Q: The target is a sensor of an ECF-type sigma factor, and the design is a 94-residue minibinder.

Target: MNKLVIILFLLAATVQAQDGKHEKIKAWKTAYITEKLSLTSSEAEKFWPIYNNFDEKFHELRKKERTEIFHKLRNGLENLSDAEANELIDKNLSIETSELELRKQLTAELRKVLSPKKIITLKKAENDFKRELLDRYRHGKGEKGEKGPKGPK

Starting design: DEEENELIVEYFVDFIEENPPQDVAIFLNKGGNPGDFEEMKKVLDLVKKHKELKGDLKYILNKAIEKLKSSDYDEKVKKIYISIYKKVIKVLDE

This is the structural model for those sequences.
């Protein structure tokens, strides 16, 4: 068993102890990305606090996009005044700008910790994790107890 | 677990939004039996229970259809991918 995966799994569980409800998916994401990027214990110890902080900010930004842009546009434009449409244009540009700034900041912090090749791999690892999670869920592999992804054995 | 289910739906919506429409269409049809989404049914039923995220997903899928229409893909390939997205939208409306 990879000691790095065990340590990161335990750390993720500790951080999530209060709620516990998202622990399994978050622990699996941690283990998956750690393995996919071949993070050493030292790299993982520095990477995960940085990544988790930015991941929360990206999540909030995507929620803002849904509530402030998508919800207003999904029923068509006929109910929008020109003033409201201009506001949506400005909000969308602000969201895109914020996303780019977060990506630049995350990259700057990761360059202090990871090789460039590992940083390039991160985007693919994130997408692969989402695909794997969805594949397991749609195949009915969420057994009783909702254990989620395979933990260390 | 309702909070875990909501997270799964959010990841599904994010995955569809963040990836090229053609890759999403291939994923949605992966492992499926002809003419249905049996392996996707569990995820789609979960999306139906989250009314706001369902609306967001339908919006994203319609945008993806428009991107496919304007793409450089072969017309036969476009029709296949668009039909997959339209089937998903139809299932969400059931």
């Amino acid at each position: 068993m990879n000691k790095l995966v065990i340590i990161l799994f335990l750390l993720a569980a500790t951080v999530q102890a209060q709620d516990g409800k998202h622990e399994k998916i978050k622990a699996w994401k941690t283990a998956y990305i750690t393995e996919k990027l071949s993070l050493t214990s030292s790299e993982a110890e520095k990477f995960w606090p940085i990544y988790n902080n930015f991941d929360e900010k990206f999540h909030e930004l995507r929620k803002k996009e849904r509530t402030e842009i998508f919800h207003k546009l999904r029923n068509g434009l006929e109910n929008l005044s020109d003033a409201e449409a201009n506001e949506l244009i400005d909000k969308n540009l602000s969201i895109e700008t914020s996303e780019l700034e977060l990506r630049k900041q995350l990259t700057a912090e990761l360059r202090k910790v990871l090789s460039p090749k590992k940083i390039i791999t991160l985007k693919k690892a994130e997408n692969d994790f989402k695909r794997e999670l969805l594949d397991r869920y749609r195949h009915g592999k969420g057994e009783k107890g909702e254990k989620g992804p395979k933990g260390p054995k | 677990d309702e909070e875990e289910n909501e997270l799964i739906v959010e990841y599904f919506v994010d995955f569809i939004e963040e990836n090229p429409p053609q890759d999403v269409a291939i994923f949605l049809n992966k492992g499926g039996n002809p003419g249905d989404f049996e392996e996707m049914k569990k995820v789609l039923d979960l999306v139906k229970k989250h009314k706001e995220l369902k609306g967001d997903l339908k919006y994203i899928l319609n945008k993806a259809i428009e991107k496919l229409k304007s793409s450089d893909y072969d017309e036969k390939v476009k029709k296949i991918y668009i039909s997959i997205y339209k089937k998903v939208i139809k299932v969400l409306d059931e």

How does the binder sit?

A: Its first helix runs along the target, placing Tyr11, Phe12 and Phe15 against the target's Phe129 to Leu134 stretch. Helices 2 and 3 cover the area around target Tyr137 and Arg138, while helix 4 meets target Phe70 to Arg74. All structures and outcomes here are computed predictions, not measurements.

Q: Does p.Glu10Asp/p.Phe27Thr/p.Asp56Thr bind better or worse than the starting design?

A: Far worse, by prediction, with no reliable pose. Binder Phe27 lay against target Arg131, Leu134 and Arg138, Asp56 paired with target Arg74, and Glu10 was peripheral. Threonine supplies neither the ring nor the charge, though no swap can be blamed individually.

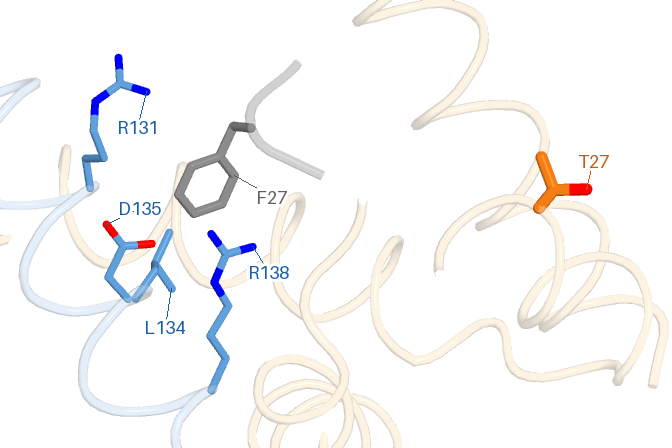
p.Phe27Thr overlaid on the earlier pose, with the old side chain gray, the new one orange, and target Arg131, Leu134, Asp135 and Arg138 blue. Throughout, dashed lines are the polar contacts of just the one model drawn; the description keeps to bonds found in a majority of the models.

Q: Is p.Asp14Phe/p.Asp56Ala/p.Ile60Val a gain or a loss?

A: A large predicted loss, leaving the binder's placement uncertain. Binder Asp14 formed salt bridges with target Arg62 and Arg66, Asp56 with target Arg74, and Ile60 touched target Phe70. Stripping acids from this arginine-rich surface is a plausible cause.

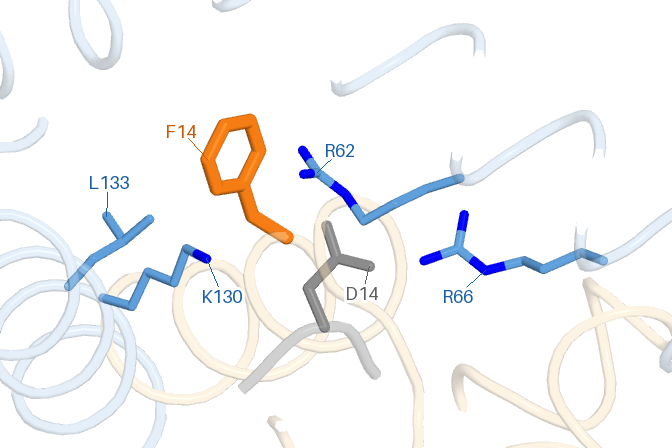
p.Asp14Phe overlaid on the earlier pose, near target Arg62, Arg66, Lys130 and Leu133.

Q: Can p.Ile8Tyr/p.Tyr59Gln be regarded as beneficial?

A: No, it is modelled as detrimental. Binder Tyr8 adds contact with target Leu133, but Gln59 only grazes target Phe70 and Leu73, where the old ring rested. Binder Glu17 and Ile60 also leave Phe70, suggesting that this greasy patch is now poorly covered.

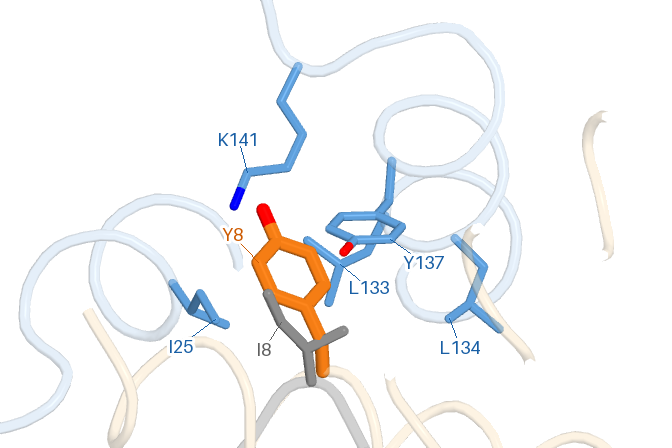
p.Ile8Tyr beside target Ile25, Leu133 and Tyr137.

Q: Does p.Glu39Asp make the binder stick better?

A: Yes, predicted binding improves. In helix 3, the shorter acid trades a hydrogen bond to target His139 for a salt bridge with target Arg138. That pairing apparently outweighs binder Val43 losing touch with the same arginine. This becomes the best design so far.

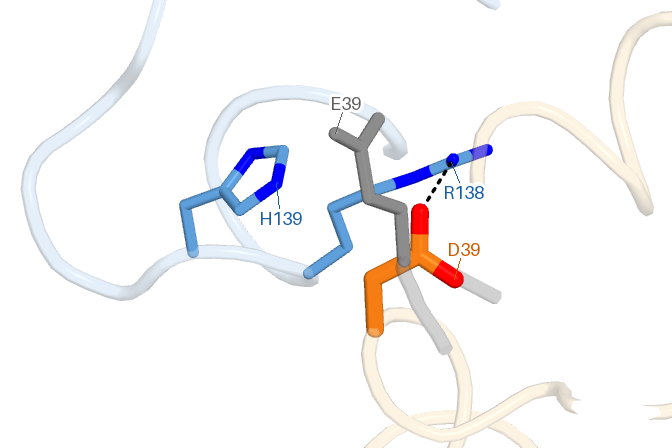
p.Glu39Asp beside target Arg138 and His139.

Q: What would you expect from adding p.Leu7Tyr/p.Tyr11Val/p.Gly55Ala?

A: Expect much weaker binding, with no dependable pose. Binder Tyr11 sat against target Phe129, Lys130 and Leu133, a span valine probably cannot fill. Added bulk at binder position 7, by target His22 and Ile25, or at 55, near target Arg74, could also contribute.

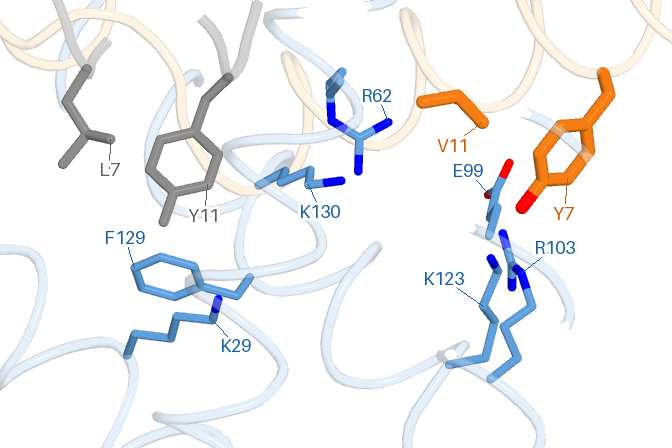
p.Tyr11Val and p.Leu7Tyr overlaid on the earlier pose, with target residues including Lys29, Phe129 and Lys130.

Q: Is p.Val43Ile/p.Tyr59Phe better or worse than the best design so far?

A: Better, by prediction, and both swaps carry forward. Binder Ile43 keeps target Tyr137 and also reaches Leu134 and Arg138, while binder Phe59 covers target Phe70 and Leu73 without a hydroxyl. Fuller hydrophobic packing may explain the gain, but neither swap is isolated.

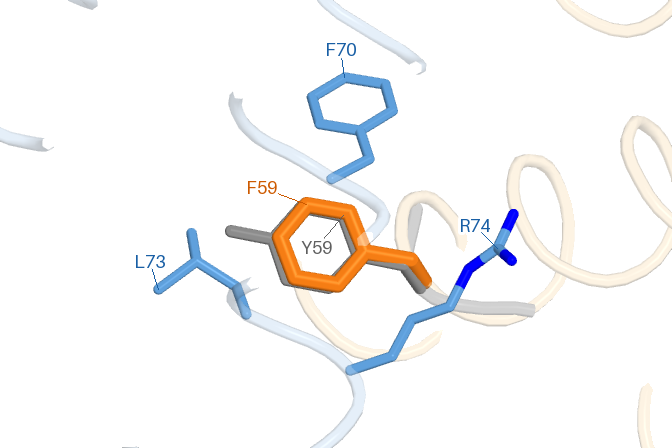
p.Tyr59Phe beside target Phe70, Leu73 and Arg74.

Q: Would you call p.Phe15Leu/p.Lys63Gly a gain or a loss?

A: A large computed loss, and the pose becomes unreliable. Leucine may not replace binder Phe15's broad contact with target Arg131 and Leu134. Binder Lys63 hardly met the target, but glycine there could destabilize helix 4.

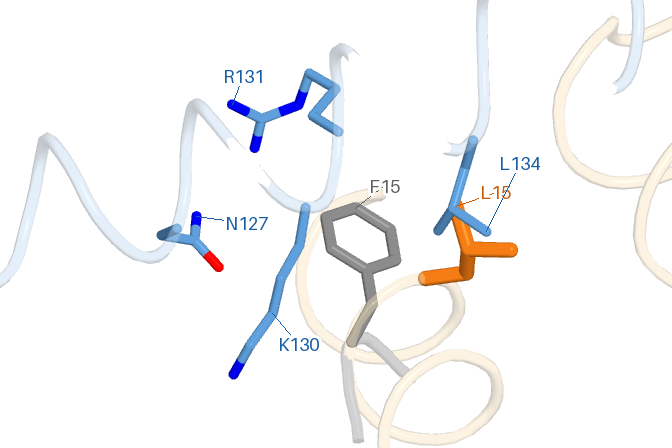
p.Phe15Leu overlaid on the earlier pose, near target Asn127, Lys130, Arg131 and Leu134.

Q: Is p.Asp1Arg/p.Glu3Phe/p.Asp39Arg beneficial?

A: No, it is predicted to be highly detrimental, with no settled placement. Binder positions 1 and 3 only brushed the target, whereas Asp39 paired with target Arg138. Reversing that charge could cause repulsion, although the other swaps may share the blame.

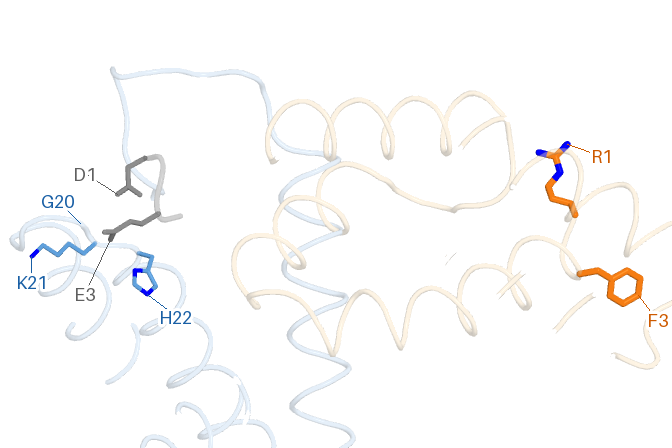
p.Glu3Phe and p.Asp1Arg overlaid on the earlier pose, near target Gly20, Lys21 and His22.

Q: Does p.Glu17Arg tighten the binder's hold?

A: No, modelled binding stays roughly where it was. Binder Glu17 paired with target Arg62 but sat near the like-charged target Glu65, and arginine reverses that arrangement. It also reaches target Phe70, while binder Asp14 loses its salt bridges. The effects seem to cancel, and the swap is dropped.

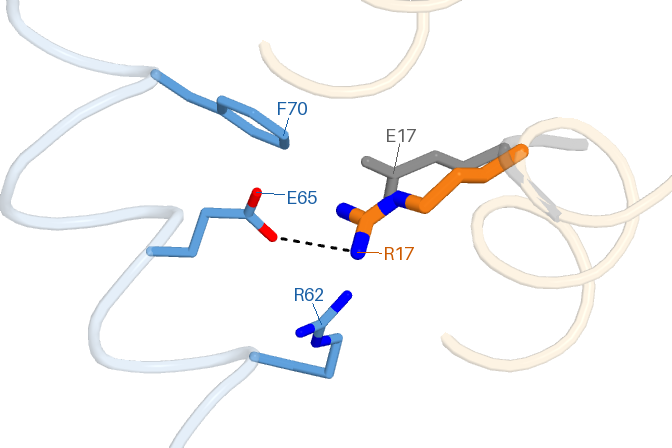
p.Glu17Arg beside target Arg62, Glu65 and Phe70.

Q: What should I expect from p.Phe37Leu/p.Asp39Glu/p.Glu52Asp?

A: Expect stronger binding, probably, making this the best design so far. Binder Glu39 returns to target His139, Asp52 keeps its salt bridge with target Arg74 but loses a hydrogen bond to target His71, and Leu37 makes no lasting contact. Elsewhere, binder Tyr11 regains target Phe129 and binder Lys42 meets target Arg138. Those additions may help, but this step undoes an earlier favorable swap, so credit is unclear.

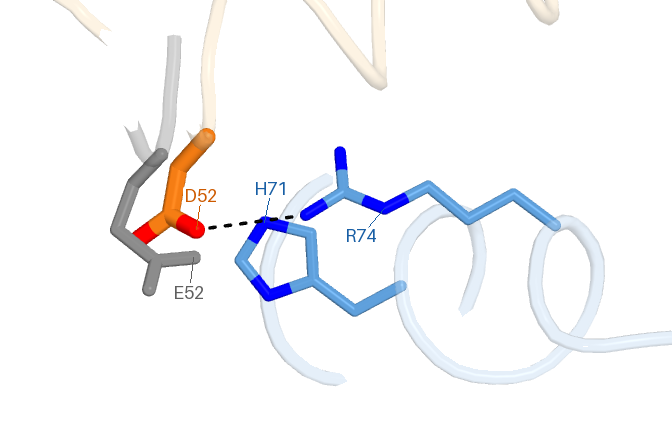
p.Glu52Asp beside target His71 and Arg74.

Q: Does p.His50Phe bind better or worse?

A: Far worse in the prediction. Neither side chain at this loop position steadily touches the target, yet the pose shifts. Binder Glu10 and Lys42 lose hydrogen bonds to target His59 and the Tyr137 backbone, and binder Tyr11 leaves target Phe129. The effect looks indirect, perhaps through the loop's shape.

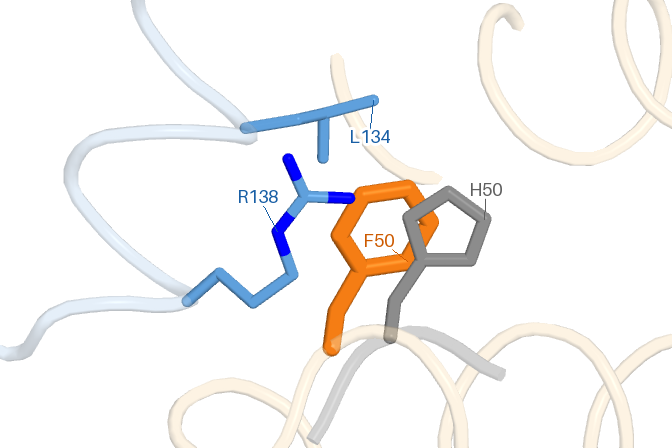
p.His50Phe with the old binder overlaid on the new pose, showing target Leu134 and Arg138.

Q: Is p.Asp1Glu/p.Lys30Met a gain or a loss?

A: Seemingly a loss, as modelled. Binder Lys30, in a loop, formed a salt bridge with target Asp135 and lay against target Arg138, and methionine does neither. Since binder Asp1 was marginal, the lost lysine is the likelier cause.

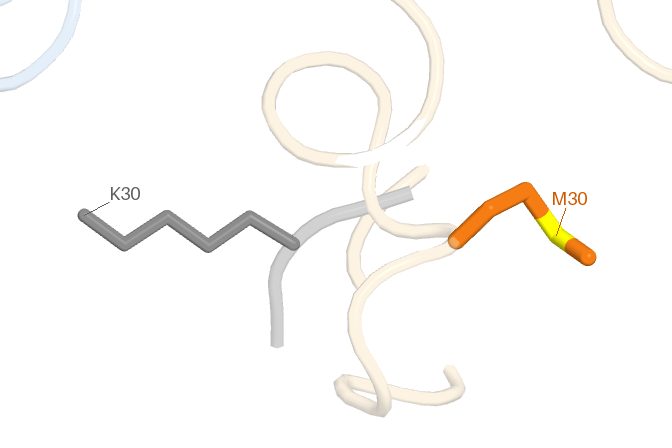
p.Lys30Met with the old binder overlaid on the new pose and no target residue near enough to draw.

Q: Can p.Asn5Asp/p.Val13Leu/p.Ser70Asn be considered helpful?

A: No, it is predicted to be inconsequential and is not kept. Binder positions 5 and 70 have no stable target contact, and Leu13 merely skims target Arg66, which fits the lack of change.

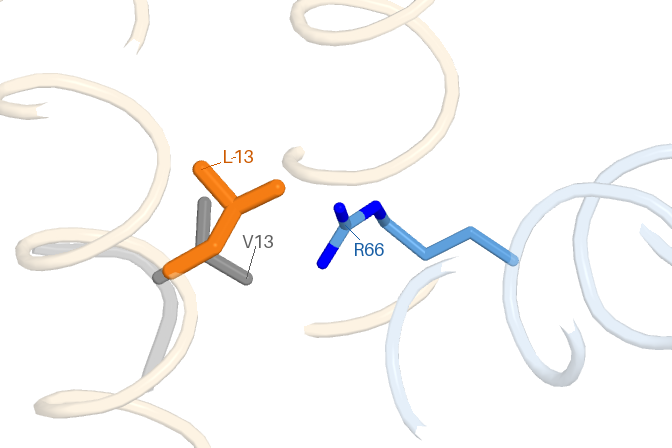
p.Val13Leu beside target Arg66.

Q: Does p.Glu10Asp/p.Glu39Gln make it stick better?

A: No, computed binding worsens. Binder Asp10 keeps the salt bridge to target Arg66 but loses the hydrogen bond to target His59, perhaps through shorter reach. Helix 1 also loses some packing against target Ile25 and Phe129. Binder Gln39 still holds target His139, though its missing charge could matter.

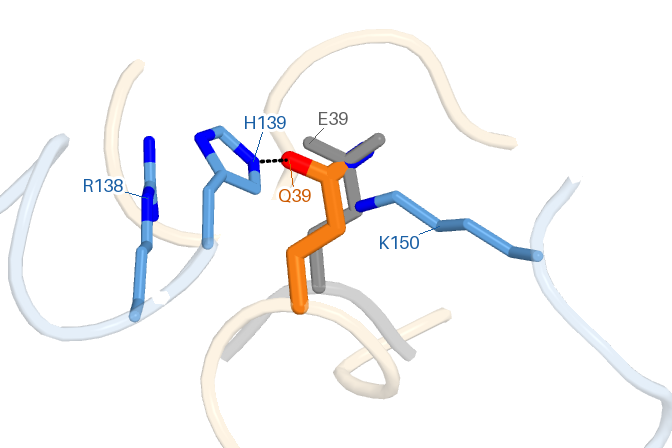
p.Glu39Gln beside target Arg138, His139 and Lys150.

Q: What would you expect from p.Phe27Ile?

A: Expect far weaker binding, with no trustworthy pose. Isoleucine is still hydrophobic, so this lone swap in helix 2 suggests that the ring's size and flat shape matter against target Arg131, Leu134 and Arg138.

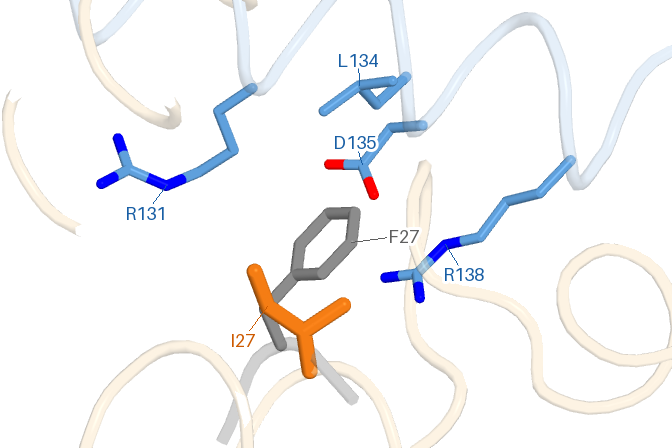
p.Phe27Ile overlaid on the earlier pose, near target Arg131, Leu134, Asp135 and Arg138.

Q: Is p.Glu3Asp better or worse?

A: Neither; predicted binding is about the same, and the swap is left behind. Binder Asp3 keeps the charge and rests against target Lys21, which glutamate only brushed. This edge contact apparently adds little.

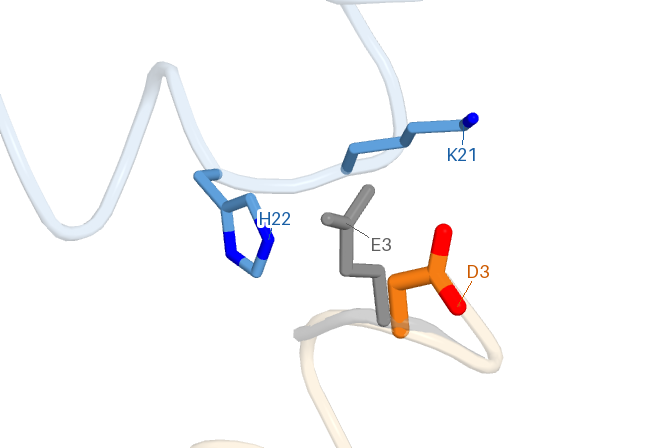
p.Glu3Asp beside target Lys21 and His22.

Q: Which design is best overall?

A: It is this one: DEEENELIVEYFVDFIEENPPQDVAIFLNKGGNPGDLEEMKKILDLVKKHKDLKGDLKFILNKAIEKLKSSDYDEKVKKIYISIYKKVIKVLDE

It carries p.Phe37Leu/p.Val43Ile/p.Glu52Asp/p.Tyr59Phe, with position 39 back at glutamate. It is predicted to bind far better than the start, with a confidently modelled interface.

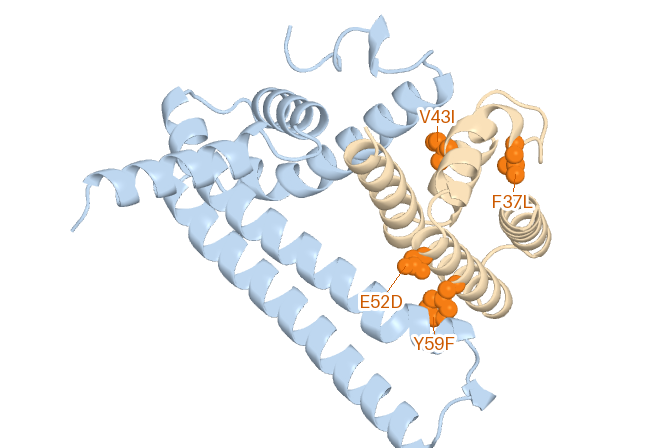
The final complex, with the target pale blue, the binder pale orange and side chains that differ from the start as orange spheres.

Q: What does this target want from a binder?

A: The predictions favor hydrophobic packing bordered by complementary charges. Binder Tyr11, Phe15, Phe27 and Ile43 cover the target helix from Phe129 to Arg138, with the clearest case for a ring at 27. Binder Phe59 and Ile60 cover the patch around target Phe70.

Around these, they favor acids at binder positions 10, 14, 52 and 56, facing target Arg62, Arg66 and Arg74, and a lysine at 30 facing target Asp135. An acid also suits binder position 39, where aspartate wins on its own but glutamate appears in the best combination.

They disfavor replacing binder Phe27 with isoleucine or His50 with phenylalanine, even though His50 has no steady target contact. Shrinking the other interface rings to aliphatic or polar side chains, or removing paired charges, also looks risky, though that evidence comes from combined swaps.